The starting design is a 65-residue minibinder that sits against a GCN5 family acetyltransferase from Alteromonadales, pairing with a strand and leaning on a helix.

Target: MTKFYSKSFNELSALELYNLMKLRVDVFVVEQNCPYEELDGLDTAQQTQHILGYDNNELVAYARCLAPNTSYENSAAIGRVLVKQSHRGKGLAQAVVSLAKDICVSHWPDNGIEISAQCYLTDFYEAQGFKIVGEQYLEDGIPHIHMIAV

Starting design: PADYLYEYTLSDGKKIEDVRELYDALEALGDPTDDEMRAALKARGLSDEDADRIIRMYRSWRARQ

Every structure and outcome here is computed rather than measured, with judgements of binding resting on how the predicted interfaces score.

The binder's N-terminal segment forms backbone hydrogen bonds with target Thr2 and Phe4, while binder Tyr4 and Tyr6 rest against target Phe4 and Ala95. The binder's third helix presents Arg53, Arg56, Met57, Ser60 and Arg64 to the target surface from Ser98 to Pro109. This design is the first lead.

## Variant 1

Y4I+I16P+D18P+R53K ranks far lower than the starting design. Binder Tyr4 covers target Thr2, Phe4 and Ala95, and binder Arg53 lies against target Ser106 and His107; the variant has no reliable placement. The prolines replace residues outside the interface, but one falls in a strand and could disturb the fold.

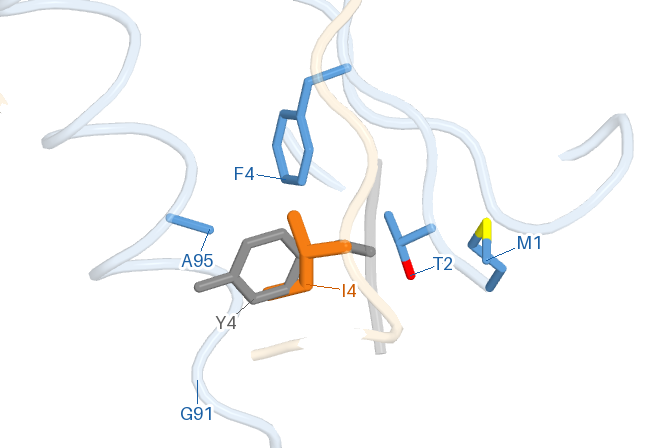
Y4I beside target Thr2, Phe4 and Ala95, with the old side chain gray, the new one orange and target residues blue. Only one of the repeated predictions is pictured each time, with dashes for its possible hydrogen bonds; a bond that most other predictions lack is treated as absent in the text.

## Variant 2

Y6F+S60G+R64M scores far below the current lead, and its pose is uncertain. Each mutation removes a polar group. Binder Tyr6 hydrogen-bonds to the backbone of target Ala95, while binder Ser60 and Arg64 engage target Asp102 through a hydrogen bond and a salt bridge. The new side chains cannot reproduce these bonds.

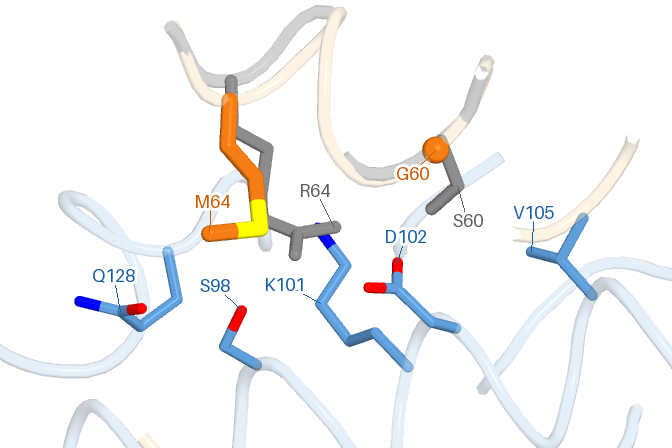
R64M and S60G, laid onto the earlier pose, near target Ser98, Asp102 and Val105.

## Variant 3

D3Q+Y4T+L5M+M57H is predicted to weaken binding greatly. No dependable complex emerges. Threonine offers target Phe4 much less surface than binder Tyr4 does, and histidine is a more polar neighbor for target Ile103 than binder Met57, so lost hydrophobic contact is a plausible cause.

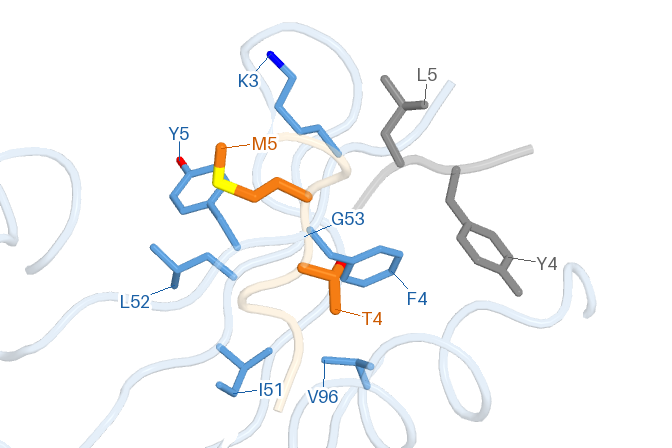
Y4T and L5M, laid onto the earlier pose, near target Lys3, Phe4 and Tyr5.

## Variant 4

L5I+A40V+I55V ranks higher than the current lead and replaces it. Binder Ile5 keeps leucine's contact with target Met1 and its backbone bonds to target Thr2 and Phe4, and also reaches target Lys3. Its branched side chain suits an extended backbone, which may help. Binder positions 40 and 55 make no persistent target contact, though indirect effects cannot be excluded.

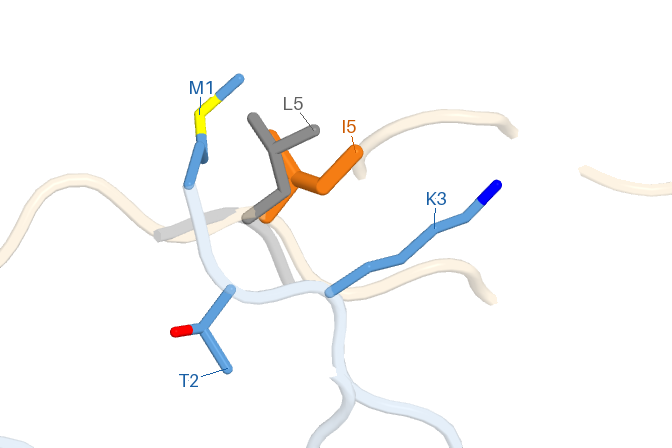
L5I beside target Met1, Thr2 and Lys3.

## Variant 5

Y4L+Y6E+E7R+R64N is expected to reduce affinity sharply, and the binder's position becomes unclear. In the current lead, binder Tyr6 occupies a largely hydrophobic patch formed by target Phe4, Tyr5, Ser6, Leu99 and Ile103, an unlikely home for glutamate. The mutations also remove the charges that pair binder Glu7 with target Lys3 and binder Arg64 with target Asp102.

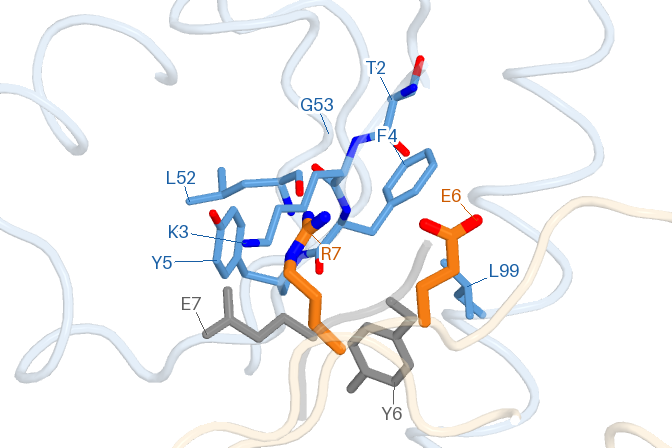
E7R and Y6E, laid onto the earlier pose, near target Lys3, Phe4 and Leu99.

## Variant 6

D3E+R56N+R64V scores well below the current lead, with no trustworthy pose. Binder Arg56 stretches across target Val105, Ser106 and Pro109 and hydrogen-bonds to the Ser106 backbone. Asparagine may be too short for that role, and valine cannot replace the salt bridge made by binder Arg64.

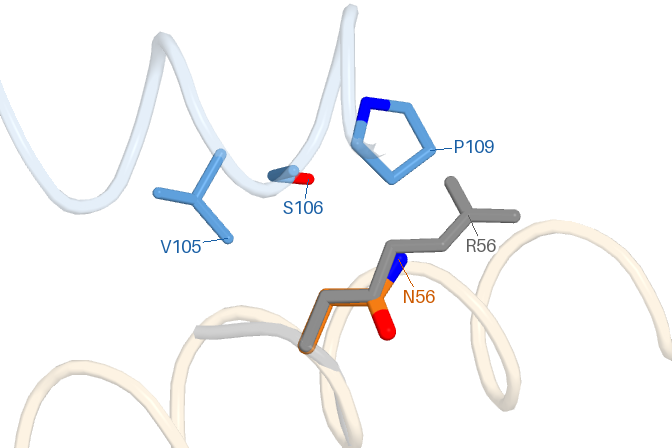
R56N, laid onto the earlier pose, near target Val105, Ser106 and Pro109.

## Variant 7

Y4V+I5N+R53S+S60A ranks much lower. Binder Tyr4 and Ile5 supply nonpolar surface along the target's first residues, and the replacements are smaller or more polar. On the binder helix, the mutations remove arginine's reach toward target His107 and serine's hydroxyl beside target Asp102. Thinning both contact regions may explain why the placement is unresolved.

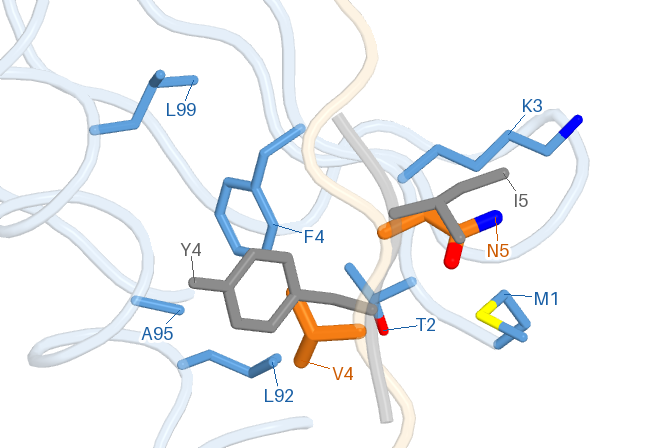
Y4V and I5N near target Met1, Phe4, Ala95 and Leu99.

## Variant 8

For I5M+R53Q+S60Y, the prediction is much weaker binding. Binder Ser60 sits close against target Asp102 and Val105, where a tyrosine ring could cause crowding. The model settles on no convincing arrangement, however, and the changes beside target Lys3 and His107 may also contribute.

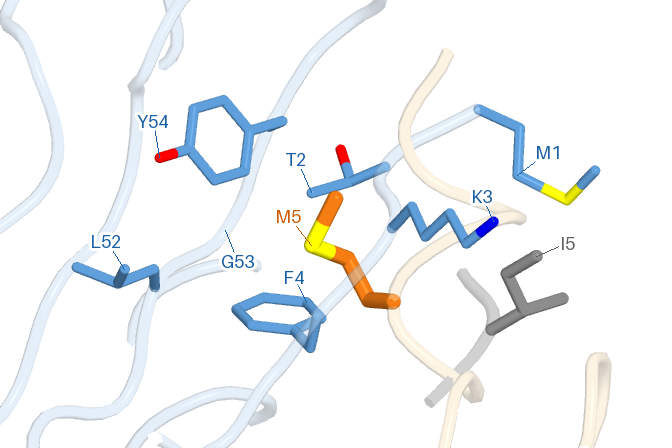
I5M, laid onto the earlier pose, near target Met1, Thr2 and Lys3.

## Variant 9

R56K+S60A+R64K scores far below the current lead and lacks a well-defined pose. The lysines preserve charge but not arginine's broad, multi-donor guanidinium group, which meets target Ser106 and Asp102 in the lead. Charge alone may be insufficient, although the simultaneous loss of the binder's Ser60 hydroxyl could equally be responsible.

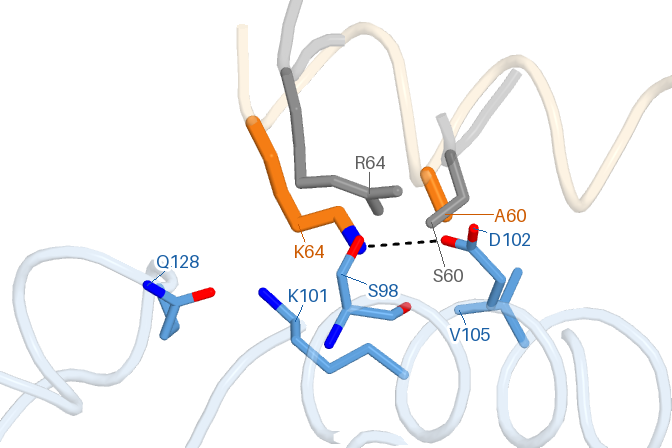
R64K and S60A near target Ser98, Asp102 and Val105.

## Variant 10

A2L+Y4H+Y6P is expected to lower affinity substantially. Binder Ala2 only grazes target Lys90 and Leu92, whereas the tyrosines cover target Phe4 and Leu99. Proline removes an aromatic ring and constrains the backbone within the pairing segment, a possible reason that no secure binding mode appears.

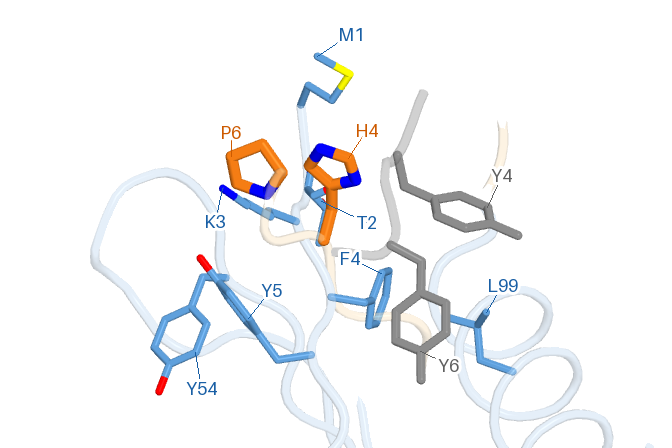
Y4H and Y6P, laid onto the earlier pose, near target Phe4, Tyr5 and Leu99.

## Variant 11

D3V+I5L+E7Y+V55I scores above the current lead and is carried forward. It restores the original residues at binder positions 5 and 55, yet the pose shifts, with the N-terminal segment sliding by about one residue.

Binder Val3 takes over from Tyr4 against target Phe4, Ala95 and Leu99. Binder Leu5 enters the patch beside target Leu99 and Ile103 that Tyr6 held, while Tyr6 moves alongside target Lys3 and bonds to the backbone of target Phe4.

The salt bridge from binder Glu7 to target Lys3 is gone. Instead, binder Tyr7 pairs with the backbone of target Phe4 and Ser6, lies against target Tyr5 and Lys7, and hydrogen-bonds to target Glu11. Binder Tyr8 gains contact with target Ile103. The benefit plausibly comes from this new register, with aliphatic side chains on the hydrophobic surface and pairing farther along the strand, but no mutation can be credited alone.

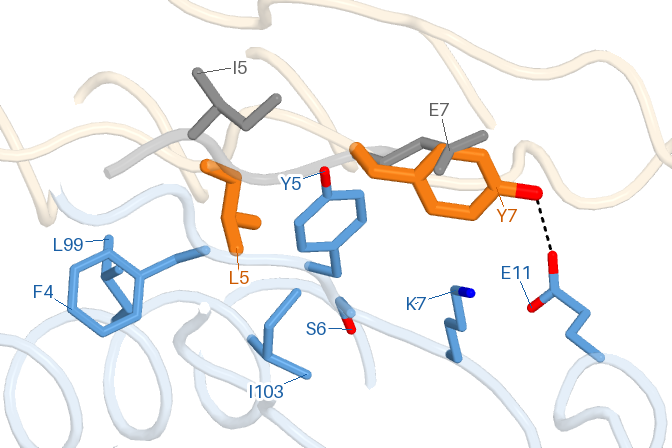
I5L and E7Y, with the old binder laid onto the new pose, near target Phe4, Tyr5, Glu11 and Ile103.

## Variant 12

Y8F+R53L+M57L+S60A ranks far lower, without a credible placement. Binder Tyr8 hydrogen-bonds to target His107 in the current lead, and phenylalanine lacks the hydroxyl, just as Ala60 lacks one for target Asp102. The leucines also reshape the surface facing target Ile103, Ser106 and His107. Added hydrophobicity apparently does not compensate.

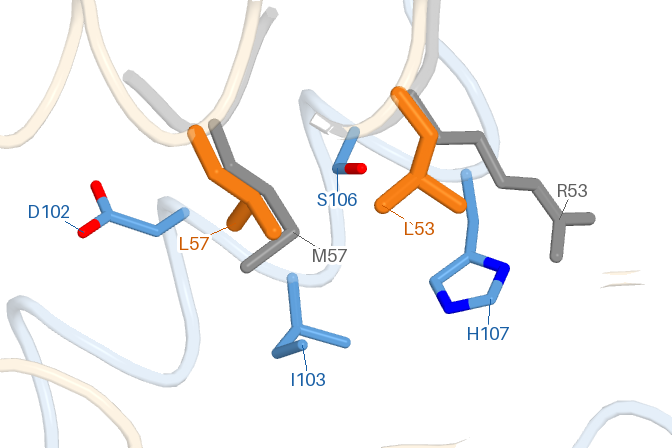
M57L and R53L near target Ile103, Ser106 and His107.

## Variant 13

V3K+L5I+R53Y+S60K is predicted to weaken binding markedly, leaving the pose in doubt. Lysine brings charge to the nonpolar site of binder Val3 and bulk to the close contact of Ser60. Isoleucine at binder position 5 belonged to an earlier lead, but this position now faces target Leu99 and Ile103, so its shape requirements may differ.

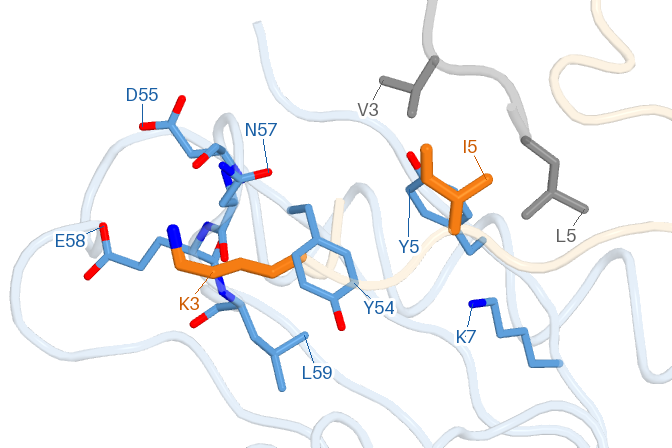
L5I and V3K, laid onto the earlier pose, near target Tyr5, Lys7 and Tyr54.

## Variant 14

V3I+Y6G+M57I+R64L scores much lower than the current lead, and no clear complex forms in the model. Glycine removes the binder ring lying against target Lys3 and Tyr5 and may loosen the pairing segment. Leucine cannot supply the polar bonds from binder Arg64 to target Ser98 and Asp102. The effects of the isoleucines cannot be separated.

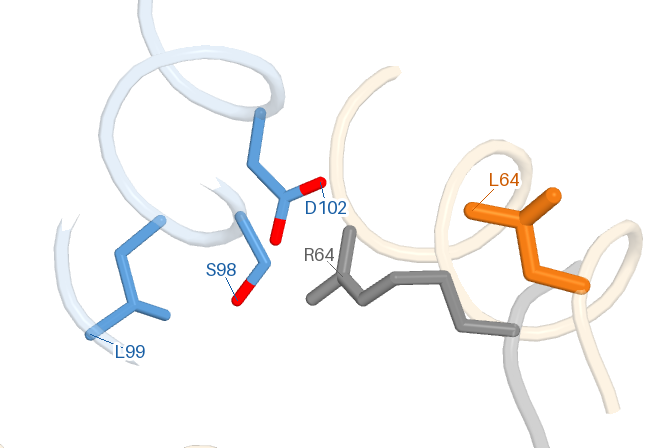
R64L, laid onto the earlier pose, near target Ser98, Leu99 and Asp102.

## Variant 15

With R53L+M57R+W61H+R64N, affinity is expected to fall steeply. Binder Trp61 only brushes target Asp102, but Met57 rests on target Ile103, where arginine would place charge beside a hydrocarbon side chain. That mismatch and the loss of the binder's Arg64 salt bridge could account for the indeterminate pose.

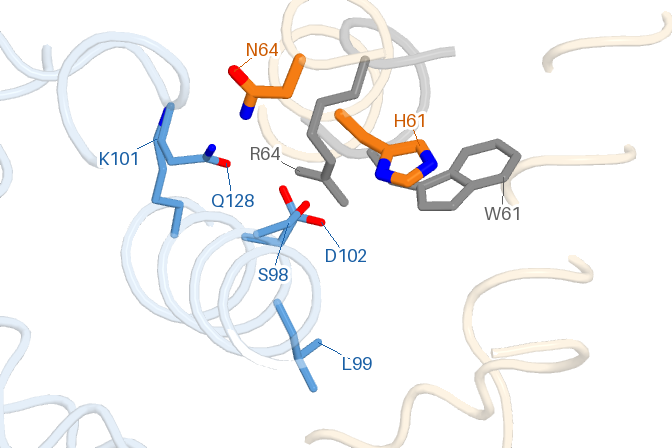
R64N and W61H near target Ser98, Lys101 and Asp102.

## Variant 16

L5G+Y6W+R64L ranks well below the current lead and cannot be placed reliably. Glycine strips away the binder side chain that fills the patch between target Phe4, Leu99 and Ile103. A larger neighboring ring apparently cannot make up for this together with the missing charge opposite target Asp102.

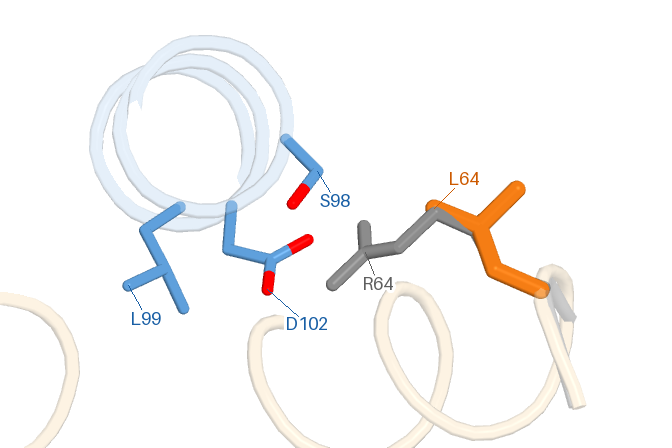
R64L, laid onto the earlier pose, beside target Ser98 and Asp102.

## Variant 17

Y4V+Y7F+S60A scores far below the current lead. Here the complex remains interpretable. Binder Phe7 keeps the backbone pairing and contacts with target Tyr5 and Lys7, but loses the hydrogen bond to target Glu11. Binder Ala60 loses its hydrogen bond to target Asp102 and contact with target Val105, while position 4 stays peripheral.

Binder Tyr8 and Met57 also lose contact with target His107 and Ile103, respectively, and Arg64 loses its bond to the target Ser98 backbone. The missing hydroxyls may therefore help seat the wider interface.

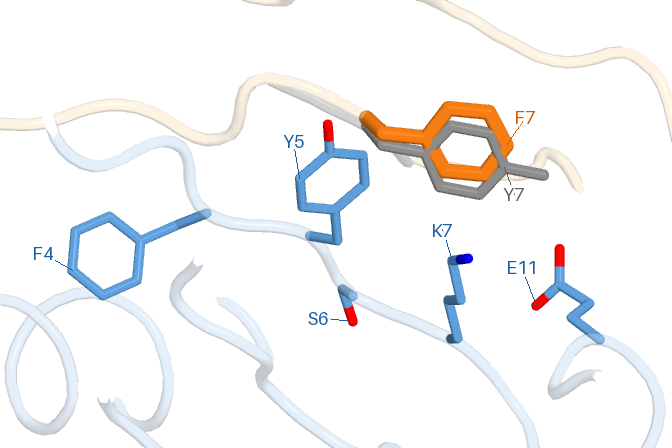
Y7F beside target Tyr5, Lys7 and Glu11.

## Variant 18

Y6F+L22M+D34E is predicted to weaken binding considerably. Binder Phe6 leaves tyrosine's place beside target Lys3 for the hydrophobic patch that Leu5 occupies in the lead. Binder Val3 trades target Phe4, Ala95 and Leu99 for Met1, and binder Tyr4 returns to target Thr2 and Phe4.

This resembles the earlier register, perhaps because phenylalanine competes for the patch. The mutations at binder positions 22 and 34 lie outside the interface, but their contribution is not isolated.

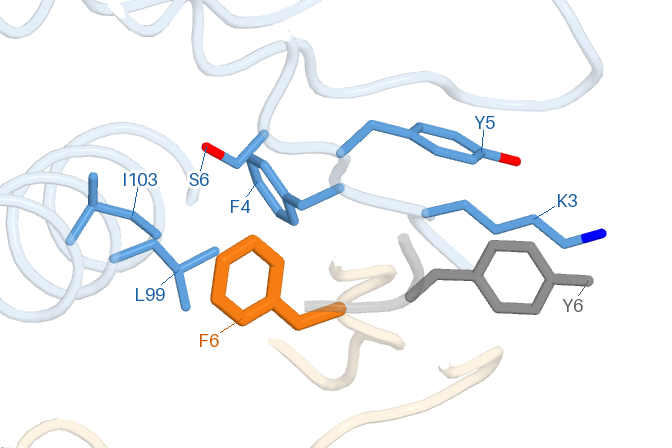
Y6F near target Phe4, Leu99 and Ile103.

## What the target favors

Variant 11 is the best overall, ranking far higher than the starting design with a confidently predicted interface. Its net mutations are D3V+E7Y+A40V.

Final design: PAVYLYYYTLSDGKKIEDVRELYDALEALGDPTDDEMRAVLKARGLSDEDADRIIRMYRSWRARQ

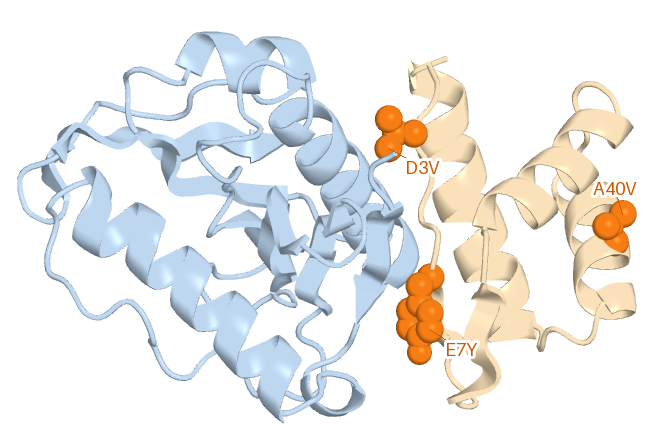
The final complex, with the target pale blue, the binder pale orange and side chains that differ from the start as orange spheres.

The predictions favor a binder that pairs with the target backbone at Phe4 and Ser6 while covering the adjacent hydrophobic surface. Aliphatic residues at binder positions 3 and 5 suit target Phe4, Ala95, Leu99 and Ile103. Tyrosines at binder positions 6 to 8 combine surface contact with hydrogen bonding, with Tyr7 reaching target Glu11 and Tyr8 reaching target His107. Binder Thr9 and Lys15 give Glu11 further polar partners.

On the binder helix, the favored arrangement has Arg53 and Arg56 around target Ser106, nonpolar Met57 against target Ile103, and a small hydroxyl at position 60 plus arginine at position 64 facing target Asp102.

The predictions disfavor combinations that remove these polar groups, put charge on the hydrophobic surface, introduce glycine or proline into the pairing segment, or draw it back into its earlier register. Because every variant carries several mutations, these preferences are better supported as a pattern than as rules for single residues.